Designing a nanobody against a DUF3126 domain-containing protein

The target, a DUF3126 domain-containing protein from Alphaproteobacteria: MKMDRITLKKIEVFFRNKFKNKNIKLEGRANKDDSAEVLINDEFIGVIFEDNEDGETCYQFNMTILKEDFEE

The starting nanobody, numbered sequentially like the target: QVQLQESGGGLVQPGGSLRLSCSASGSDVRIQIMGWYRQALGKQRELVANIASGGLTKYIDSVKGRFTISRDNAKNMVYLQMNSLKPEDTAVYFCNAKIVDYDGGPKLVDYWGQGTQVTVSS

Every structure and binding outcome described here is computed rather than measured.

What happens with Q32N in the nanobody's CDR1 and G54H in its CDR2? Predicted binding is essentially unchanged, and the starting design remains the parent for the next candidate. Gln32 hydrogen-bonds to the target's Asp69 and Thr64 backbone, while the shorter Asn only rests against Leu66. His54 trades glycine's backbone bond to target Glu43 for one to the Asp69 backbone, and the binder's Tyr102 loses its bond to Thr64. Gains and losses may cancel.

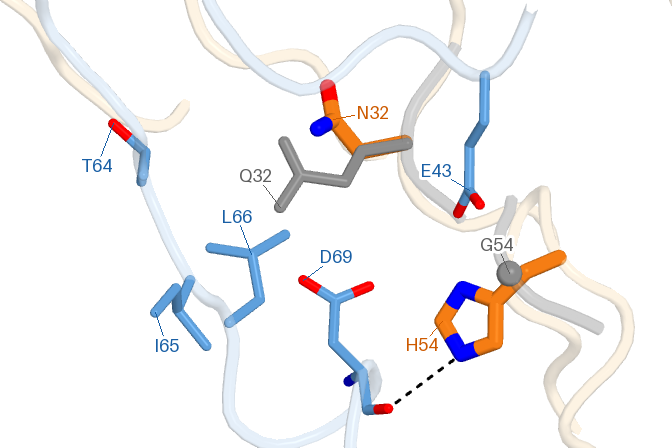
Q32N and G54H near target Glu43, Thr64, Leu66 and Asp69, with old side chains gray, new ones orange and target residues blue. Dashes in these pictures mark polar contacts in a single prediction; a bond that most other predictions lack is treated as absent in the text.

How does the binder fare with N50D in CDR2 and Y102F in CDR3? Predicted binding is far weaker, and no reliable complex emerges. In the parent, Tyr102 lies against the target's Phe44, Val47, Phe49 and Asn62 and hydrogen-bonds to the Thr64 backbone. Phe keeps the ring but lacks the hydroxyl. Asn50 only grazes target Glu68, where Asp would bring like charges together. Either replacement could be responsible.

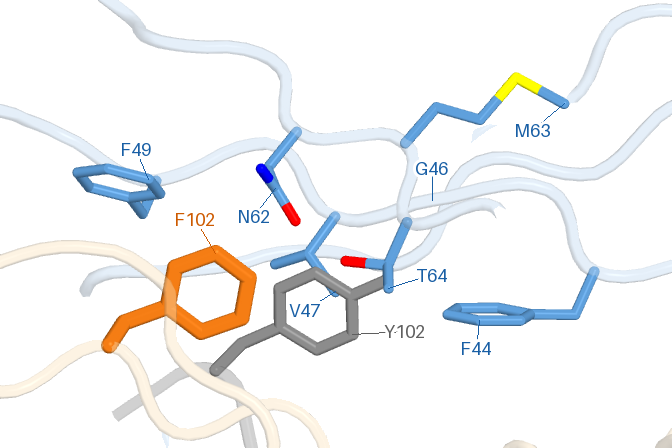
Y102F among target Phe44, Val47, Phe49, Asn62 and Thr64.

What about A52H in CDR2 with P106L in CDR3? This is a much poorer predicted binder, with no dependable placement on the target. Ala52 just brushes the target's Glu68 and Asp69, and Pro106 its Asn62 and Thr64. Histidine might crowd the acidic pair, or losing proline might loosen CDR3, but such faint contacts do not settle the cause.

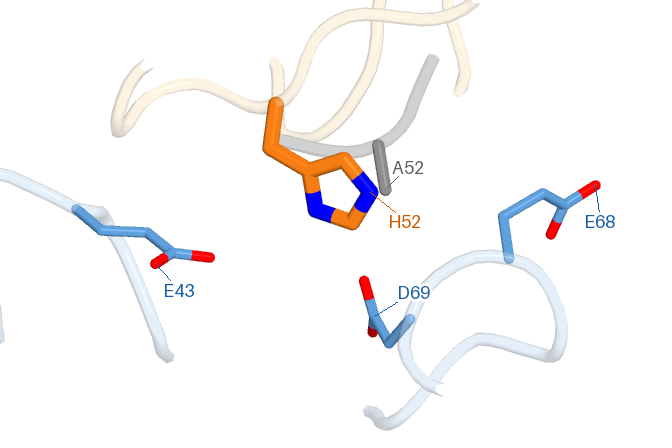
A52H beside target Glu43, Glu68 and Asp69.

What follows from R30H in CDR1 and S53I in CDR2? The pair is predicted to improve binding, and this candidate becomes the parent. Arg30 forms a salt bridge with target Glu27 and a hydrogen bond to the Asp42 backbone. His30 instead bonds to Glu37, while staying against Phe44. Ser53 hardly reaches the target, whereas the larger Ile packs against Glu43. A closer fit along these target strands may outweigh the lost salt bridge.

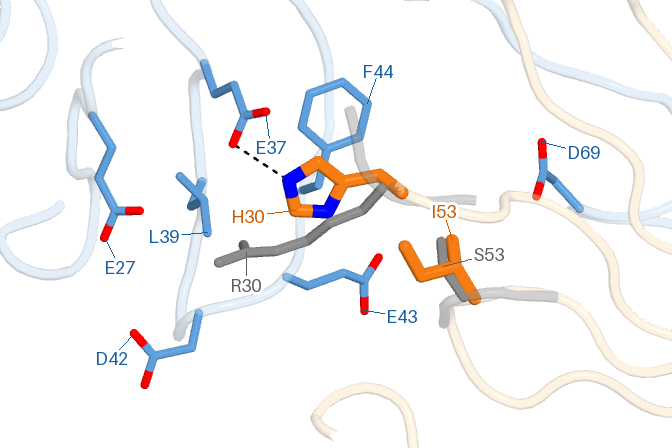
R30H and S53I with target Glu27, Glu37, Asp42, Glu43 and Phe44.

How do two tyrosines in CDR2, I53Y and K58Y, compare? They are predicted to impair binding, so the parent stays. Tyr53 meets target Glu43 as Ile does, and Tyr58 meets Glu72 as Lys does. The rings find no new partners, and removing a positive charge beside the target's acidic tail may cost some attraction.

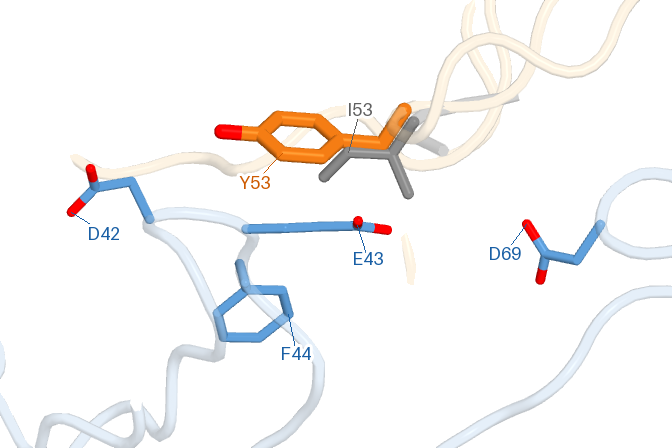
I53Y near target Asp42, Glu43, Phe44 and Asp69.

What is the effect of I33N in CDR1 with D103Y in CDR3? The combination is predicted to be very damaging, and the binder's position becomes uncertain. Ile33 offers a nonpolar surface to the target's Leu66 and Glu68, which polar Asn would match poorly. Asp103 makes salt bridges with target Arg29 and Lys32, which uncharged Tyr cannot make. Both losses plausibly matter.

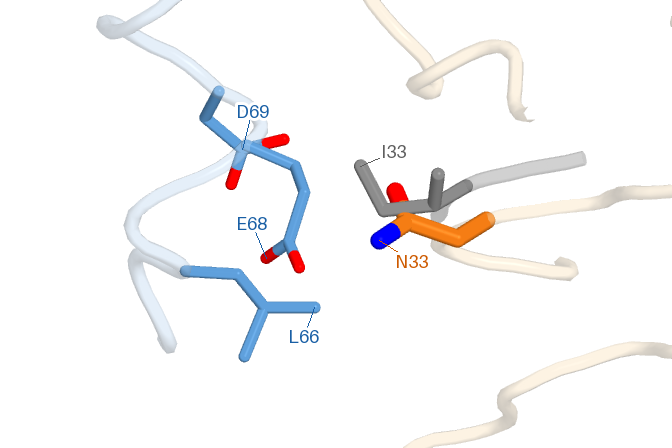
I33N beside target Leu66, Glu68 and Asp69.

What if Q32N is combined with Y102W? Predicted binding is much weaker, with no trustworthy arrangement of the two proteins. Gln32 and Tyr102 both hydrogen-bond to the target's Thr64 backbone in the parent. Q32N was tolerated in the first candidate, albeit in different company, so suspicion leans toward Trp102. Its larger ring system lacks a hydroxyl and may not suit the space beside target Phe44, Val47 and Phe49.

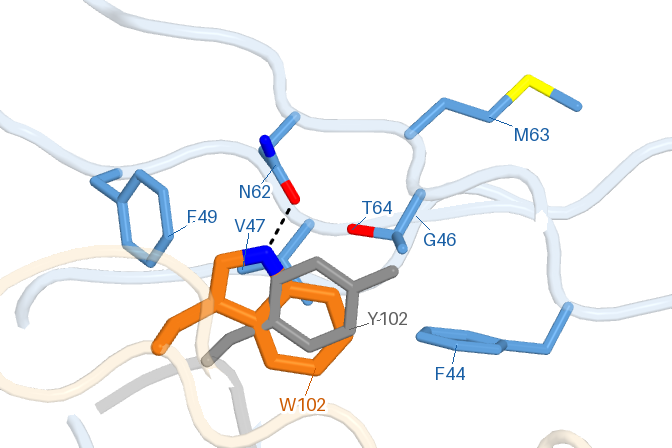
Y102W with target Phe44, Val47, Phe49, Asn62 and Thr64.

Where do K98H and Y102V, both in CDR3, lead? They give a far poorer predicted binder that cannot be placed with confidence. Lys98 lies against target Glu68, and histidine is shorter and mostly uncharged. Val102 is hydrophobic, but probably too small to span the target surface from Phe44 to Asn62, and its side chain cannot hydrogen-bond.

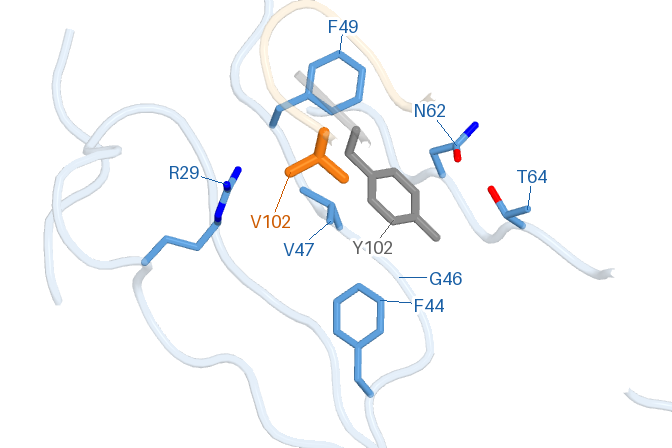
Y102V near target Phe44, Val47, Phe49, Asn62 and Thr64.

And G54R together with Y102H? These replacements are predicted to be very harmful, again without a credible complex. Gly54 sits at the fringe of target Glu43, so arginine offers a complementary charge but adds much bulk. Histidine keeps a ring at position 102, though a smaller, more polar one that may cover the target's hydrophobic patch less well.

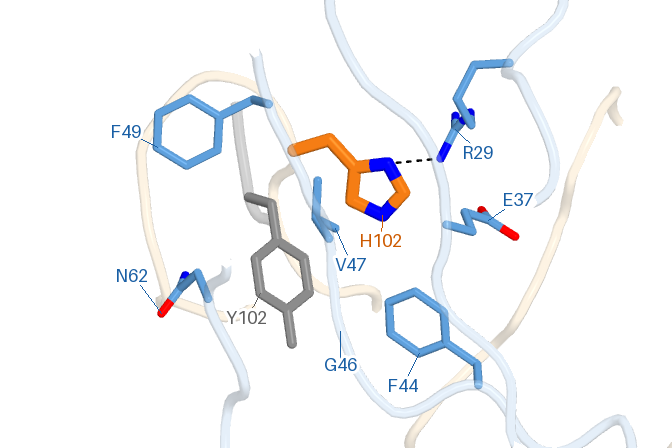
Y102H near target Phe44, Val47, Phe49 and Asn62.

What do I33D and I53L do? They are predicted to impair binding severely, leaving no well-defined binding mode. Asp33 would put a negative charge where Ile packs against the target's Leu66 and acidic Glu68. Leu53 is a milder change of shape beside target Glu43. Chemistry points to position 33, although neither replacement is tested alone.

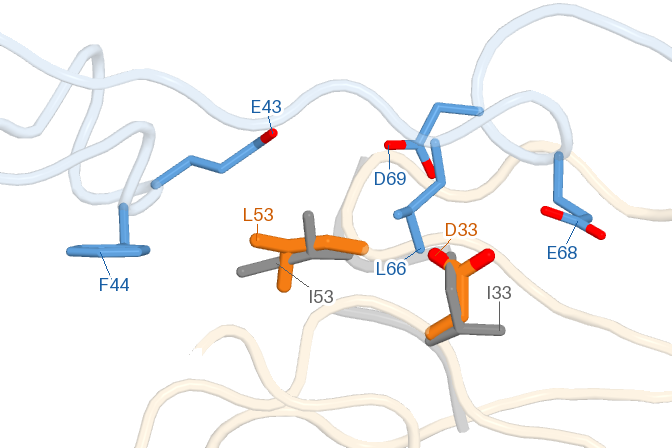
I33D and I53L with target Glu43, Phe44, Leu66, Glu68 and Asp69.

What comes of G105P and P106I, neighbors in CDR3? Predicted binding is stronger, and both are carried into the new parent. Pro106 only skims target Thr64, but Ile106 settles against Asn62, and the binder's Tyr102 gains a further hydrogen bond to Thr64. Position 105 makes no lasting contact as either Gly or Pro, so any benefit there probably comes from stiffening the loop.

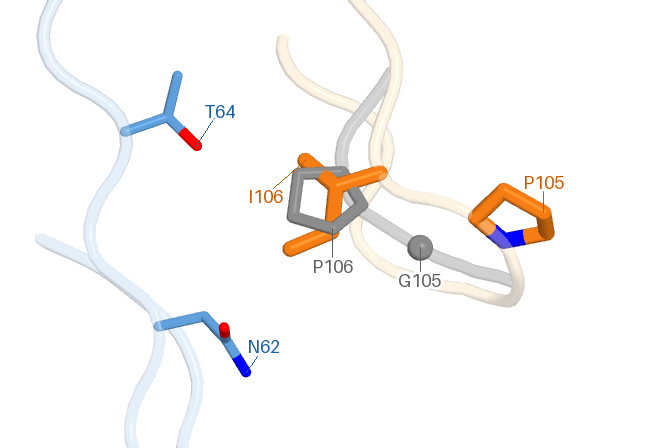
P106I and G105P beside target Asn62 and Thr64.

How does Q32R work out with the reversal I106P? The result is a much poorer predicted binder. Arg32 keeps the bond to the target's Thr64 backbone and forms a salt bridge with Asp69, which looks attractive. However, Pro106 gives up most of the contact with target Asn62, and Tyr102 loses its bond to the Thr64 backbone. Consecutive prolines may distort CDR3 by more than a salt bridge can repay.

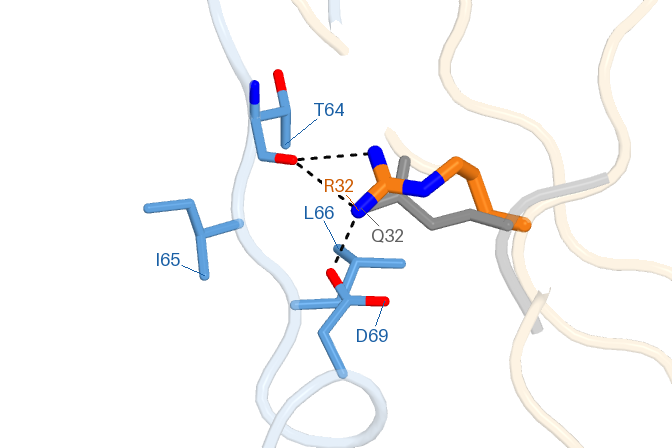
Q32R with target Thr64, Ile65, Leu66 and Asp69.

What about enlarging two hydrophobic residues, with L56F in CDR2 and V100I in CDR3? This is predicted to be highly damaging. Phe56 retains leucine's contacts with target Phe70, Glu71 and Glu72 and adds Asp69, which the binder's Ala52 now also presses against. Ile100 sits on target Thr64 just as Val does. The contacts do not explain the decline, and touching more of the target is evidently no guarantee of a better prediction.

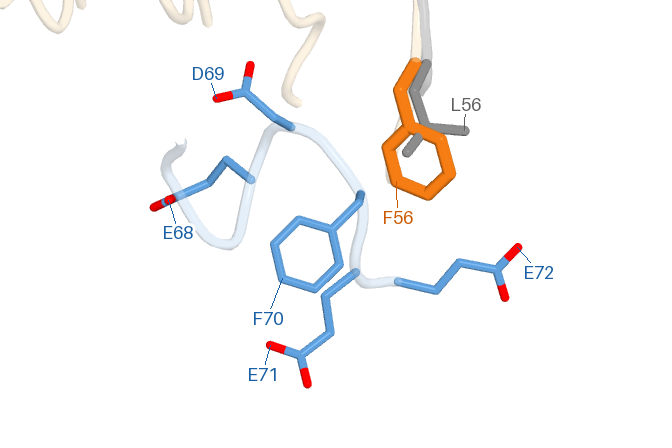
L56F along target Asp69, Phe70, Glu71 and Glu72.

What results from H30V and A52K? Predicted binding is far weaker, and the model finds no convincing way to dock the binder. Valine cannot make His30's hydrogen bond to target Glu37 and offers less surface to Phe44. Lys52 might seem suited to the target's nearby Glu68 and Asp69, but as with the earlier histidine, there may be little room for more than alanine.

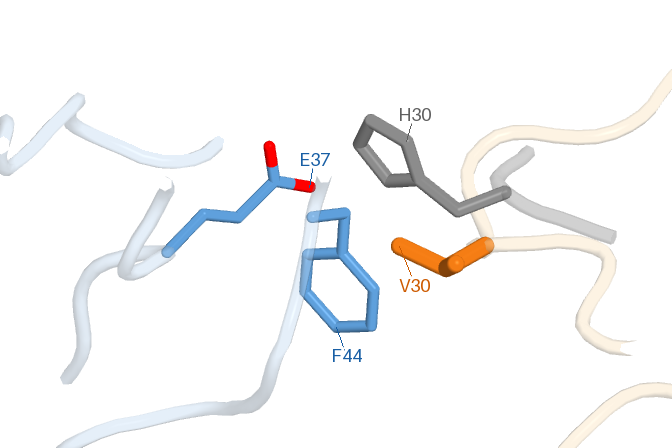
H30V in superimposed models, with target Glu37 and Phe44.

How does V100I fare alongside I53T? The pair is predicted to be harmful, and the parent is kept. Thr53 still meets target Glu43, though with a smaller, more polar side chain. Ile100 now reaches target Leu66 as well as Thr64. Both candidates carrying V100I fall behind, which casts doubt on the extra bulk without isolating its effect.

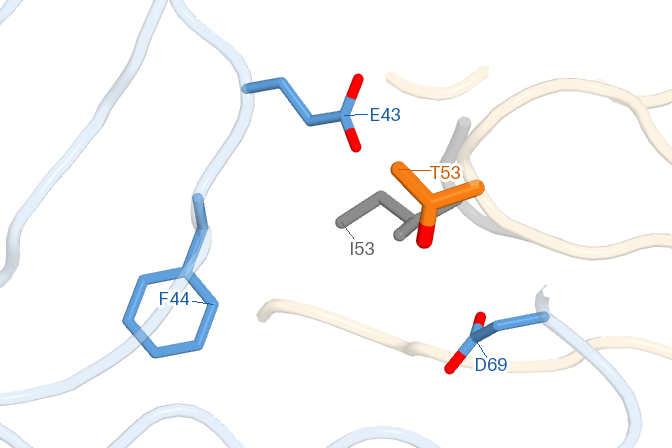
I53T near target Glu43, Phe44 and Asp69.

What happens with I53K and Y102A? They are predicted to impair binding greatly, and the binder adopts a different pose. Lys53 leaves target Glu43 for a salt bridge with Glu27. Ala102 has none of tyrosine's packing or hydrogen bonds and merely brushes target Arg29. The shift is consistent with Tyr102 anchoring the parent in place.

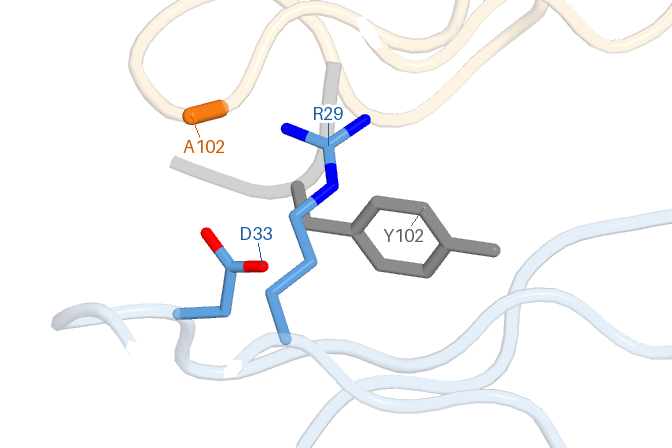
Y102A in superimposed models, with target Arg29 and Asp33.

What if H30R and I53S restore the starting residues at those positions? Predicted binding is much weaker. Arg30 forms salt bridges with target Glu27 and Glu37, while Ser53 and the backbone of the binder's Gly54 hydrogen-bond to Glu43. Despite these polar links, the comparison again favors His30 with Ile53. Exposed bonds must compete with water, so they may be worth less here than close packing.

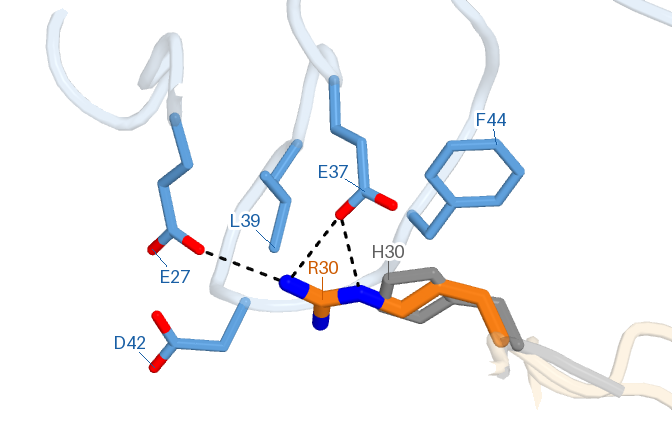
H30R with target Glu27, Glu37, Asp42 and Phe44.

What is the effect of D28E in CDR1 and L108T in CDR3? Together they are predicted to be advantageous, and this candidate takes over as parent. Asp28 lightly touches target Glu37, whereas Glu28 has no persistent contact, perhaps easing repulsion. Thr108 keeps leucine's contact with target Leu66, and the binder's Lys98 now reaches Leu66 too, possibly because the smaller threonine makes room.

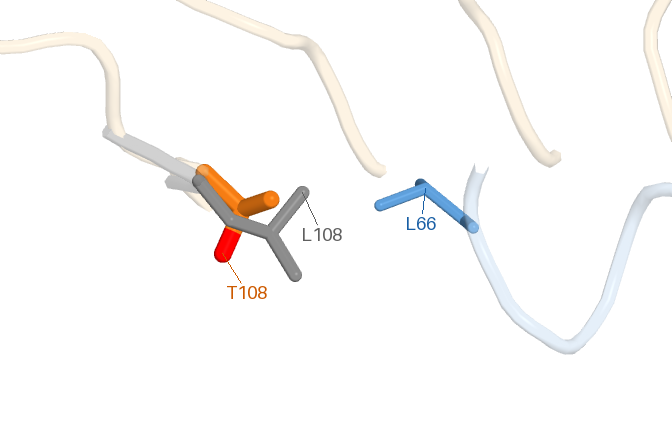
L108T beside target Leu66.

How do G54Y and D103E compare with this parent? They make a far poorer predicted binder and are not kept. Glu103 preserves aspartate's salt bridges with target Arg29 and Lys32. Tyr54 lies against target Asp69 and hydrogen-bonds to its backbone, while the binder's Leu56 loses touch with Glu71. The ring may displace CDR2, or the longer acid may strain CDR3, but the contacts give no clear explanation.

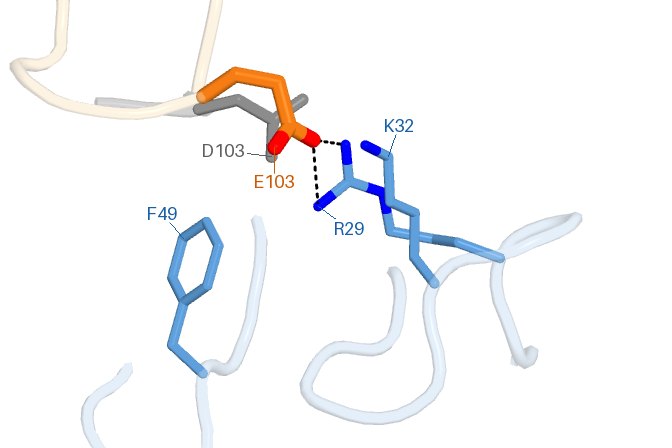
D103E with target Arg29, Lys32 and Phe49.

The best design overall carries D28E, R30H, S53I, G105P, P106I and L108T. It is a far better predicted binder than the starting nanobody, and its interface is modelled with confidence.

Its sequence is: QVQLQESGGGLVQPGGSLRLSCSASGSEVHIQIMGWYRQALGKQRELVANIAIGGLTKYIDSVKGRFTISRDNAKNMVYLQMNSLKPEDTAVYFCNAKIVDYDGPIKTVDYWGQGTQVTVSS

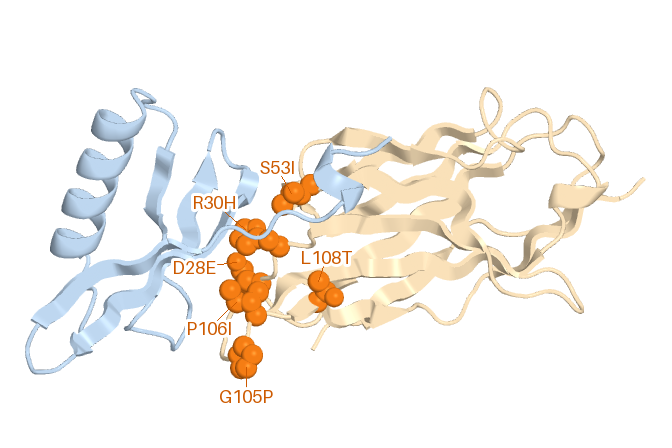
The final complex, with the target pale blue, the binder pale orange and side chains that differ from the start as orange spheres.

What, then, does this target want from a binder? Since replacements come in pairs, preferences at single positions are inferences. The predictions most consistently favor Tyr102, with its ring on the target's Phe44, Val47, Phe49 and Asn62 and its hydrogen bonds to Thr64. Every candidate replacing it does much worse. Elsewhere in CDR3, they favor Asp103 facing target Arg29 and Lys32, a modest Val100 on Thr64, Pro105 followed by hydrophobic Ile106 on Asn62, and Lys98 with a small Thr108 at Leu66.

In CDR1, the predictions favor His30 against target Glu37 and Phe44, Gln32 bonding to Thr64 and Asp69, and nonpolar Ile33 against Leu66 and Glu68, with Glu28 clear of the interface. In CDR2, they favor Ile53 on target Glu43, and Leu56 and Lys58 along the tail from Phe70 to Glu72.

They argue against polar residues at binder position 33, larger ones at 52, 56 and 100, and arginine or tyrosine at 54, although the candidate with histidine there holds level. Adding positive charge simply because much of the target surface is acidic also finds no support: even candidates that gain salt bridges are poorer predicted binders than their parents.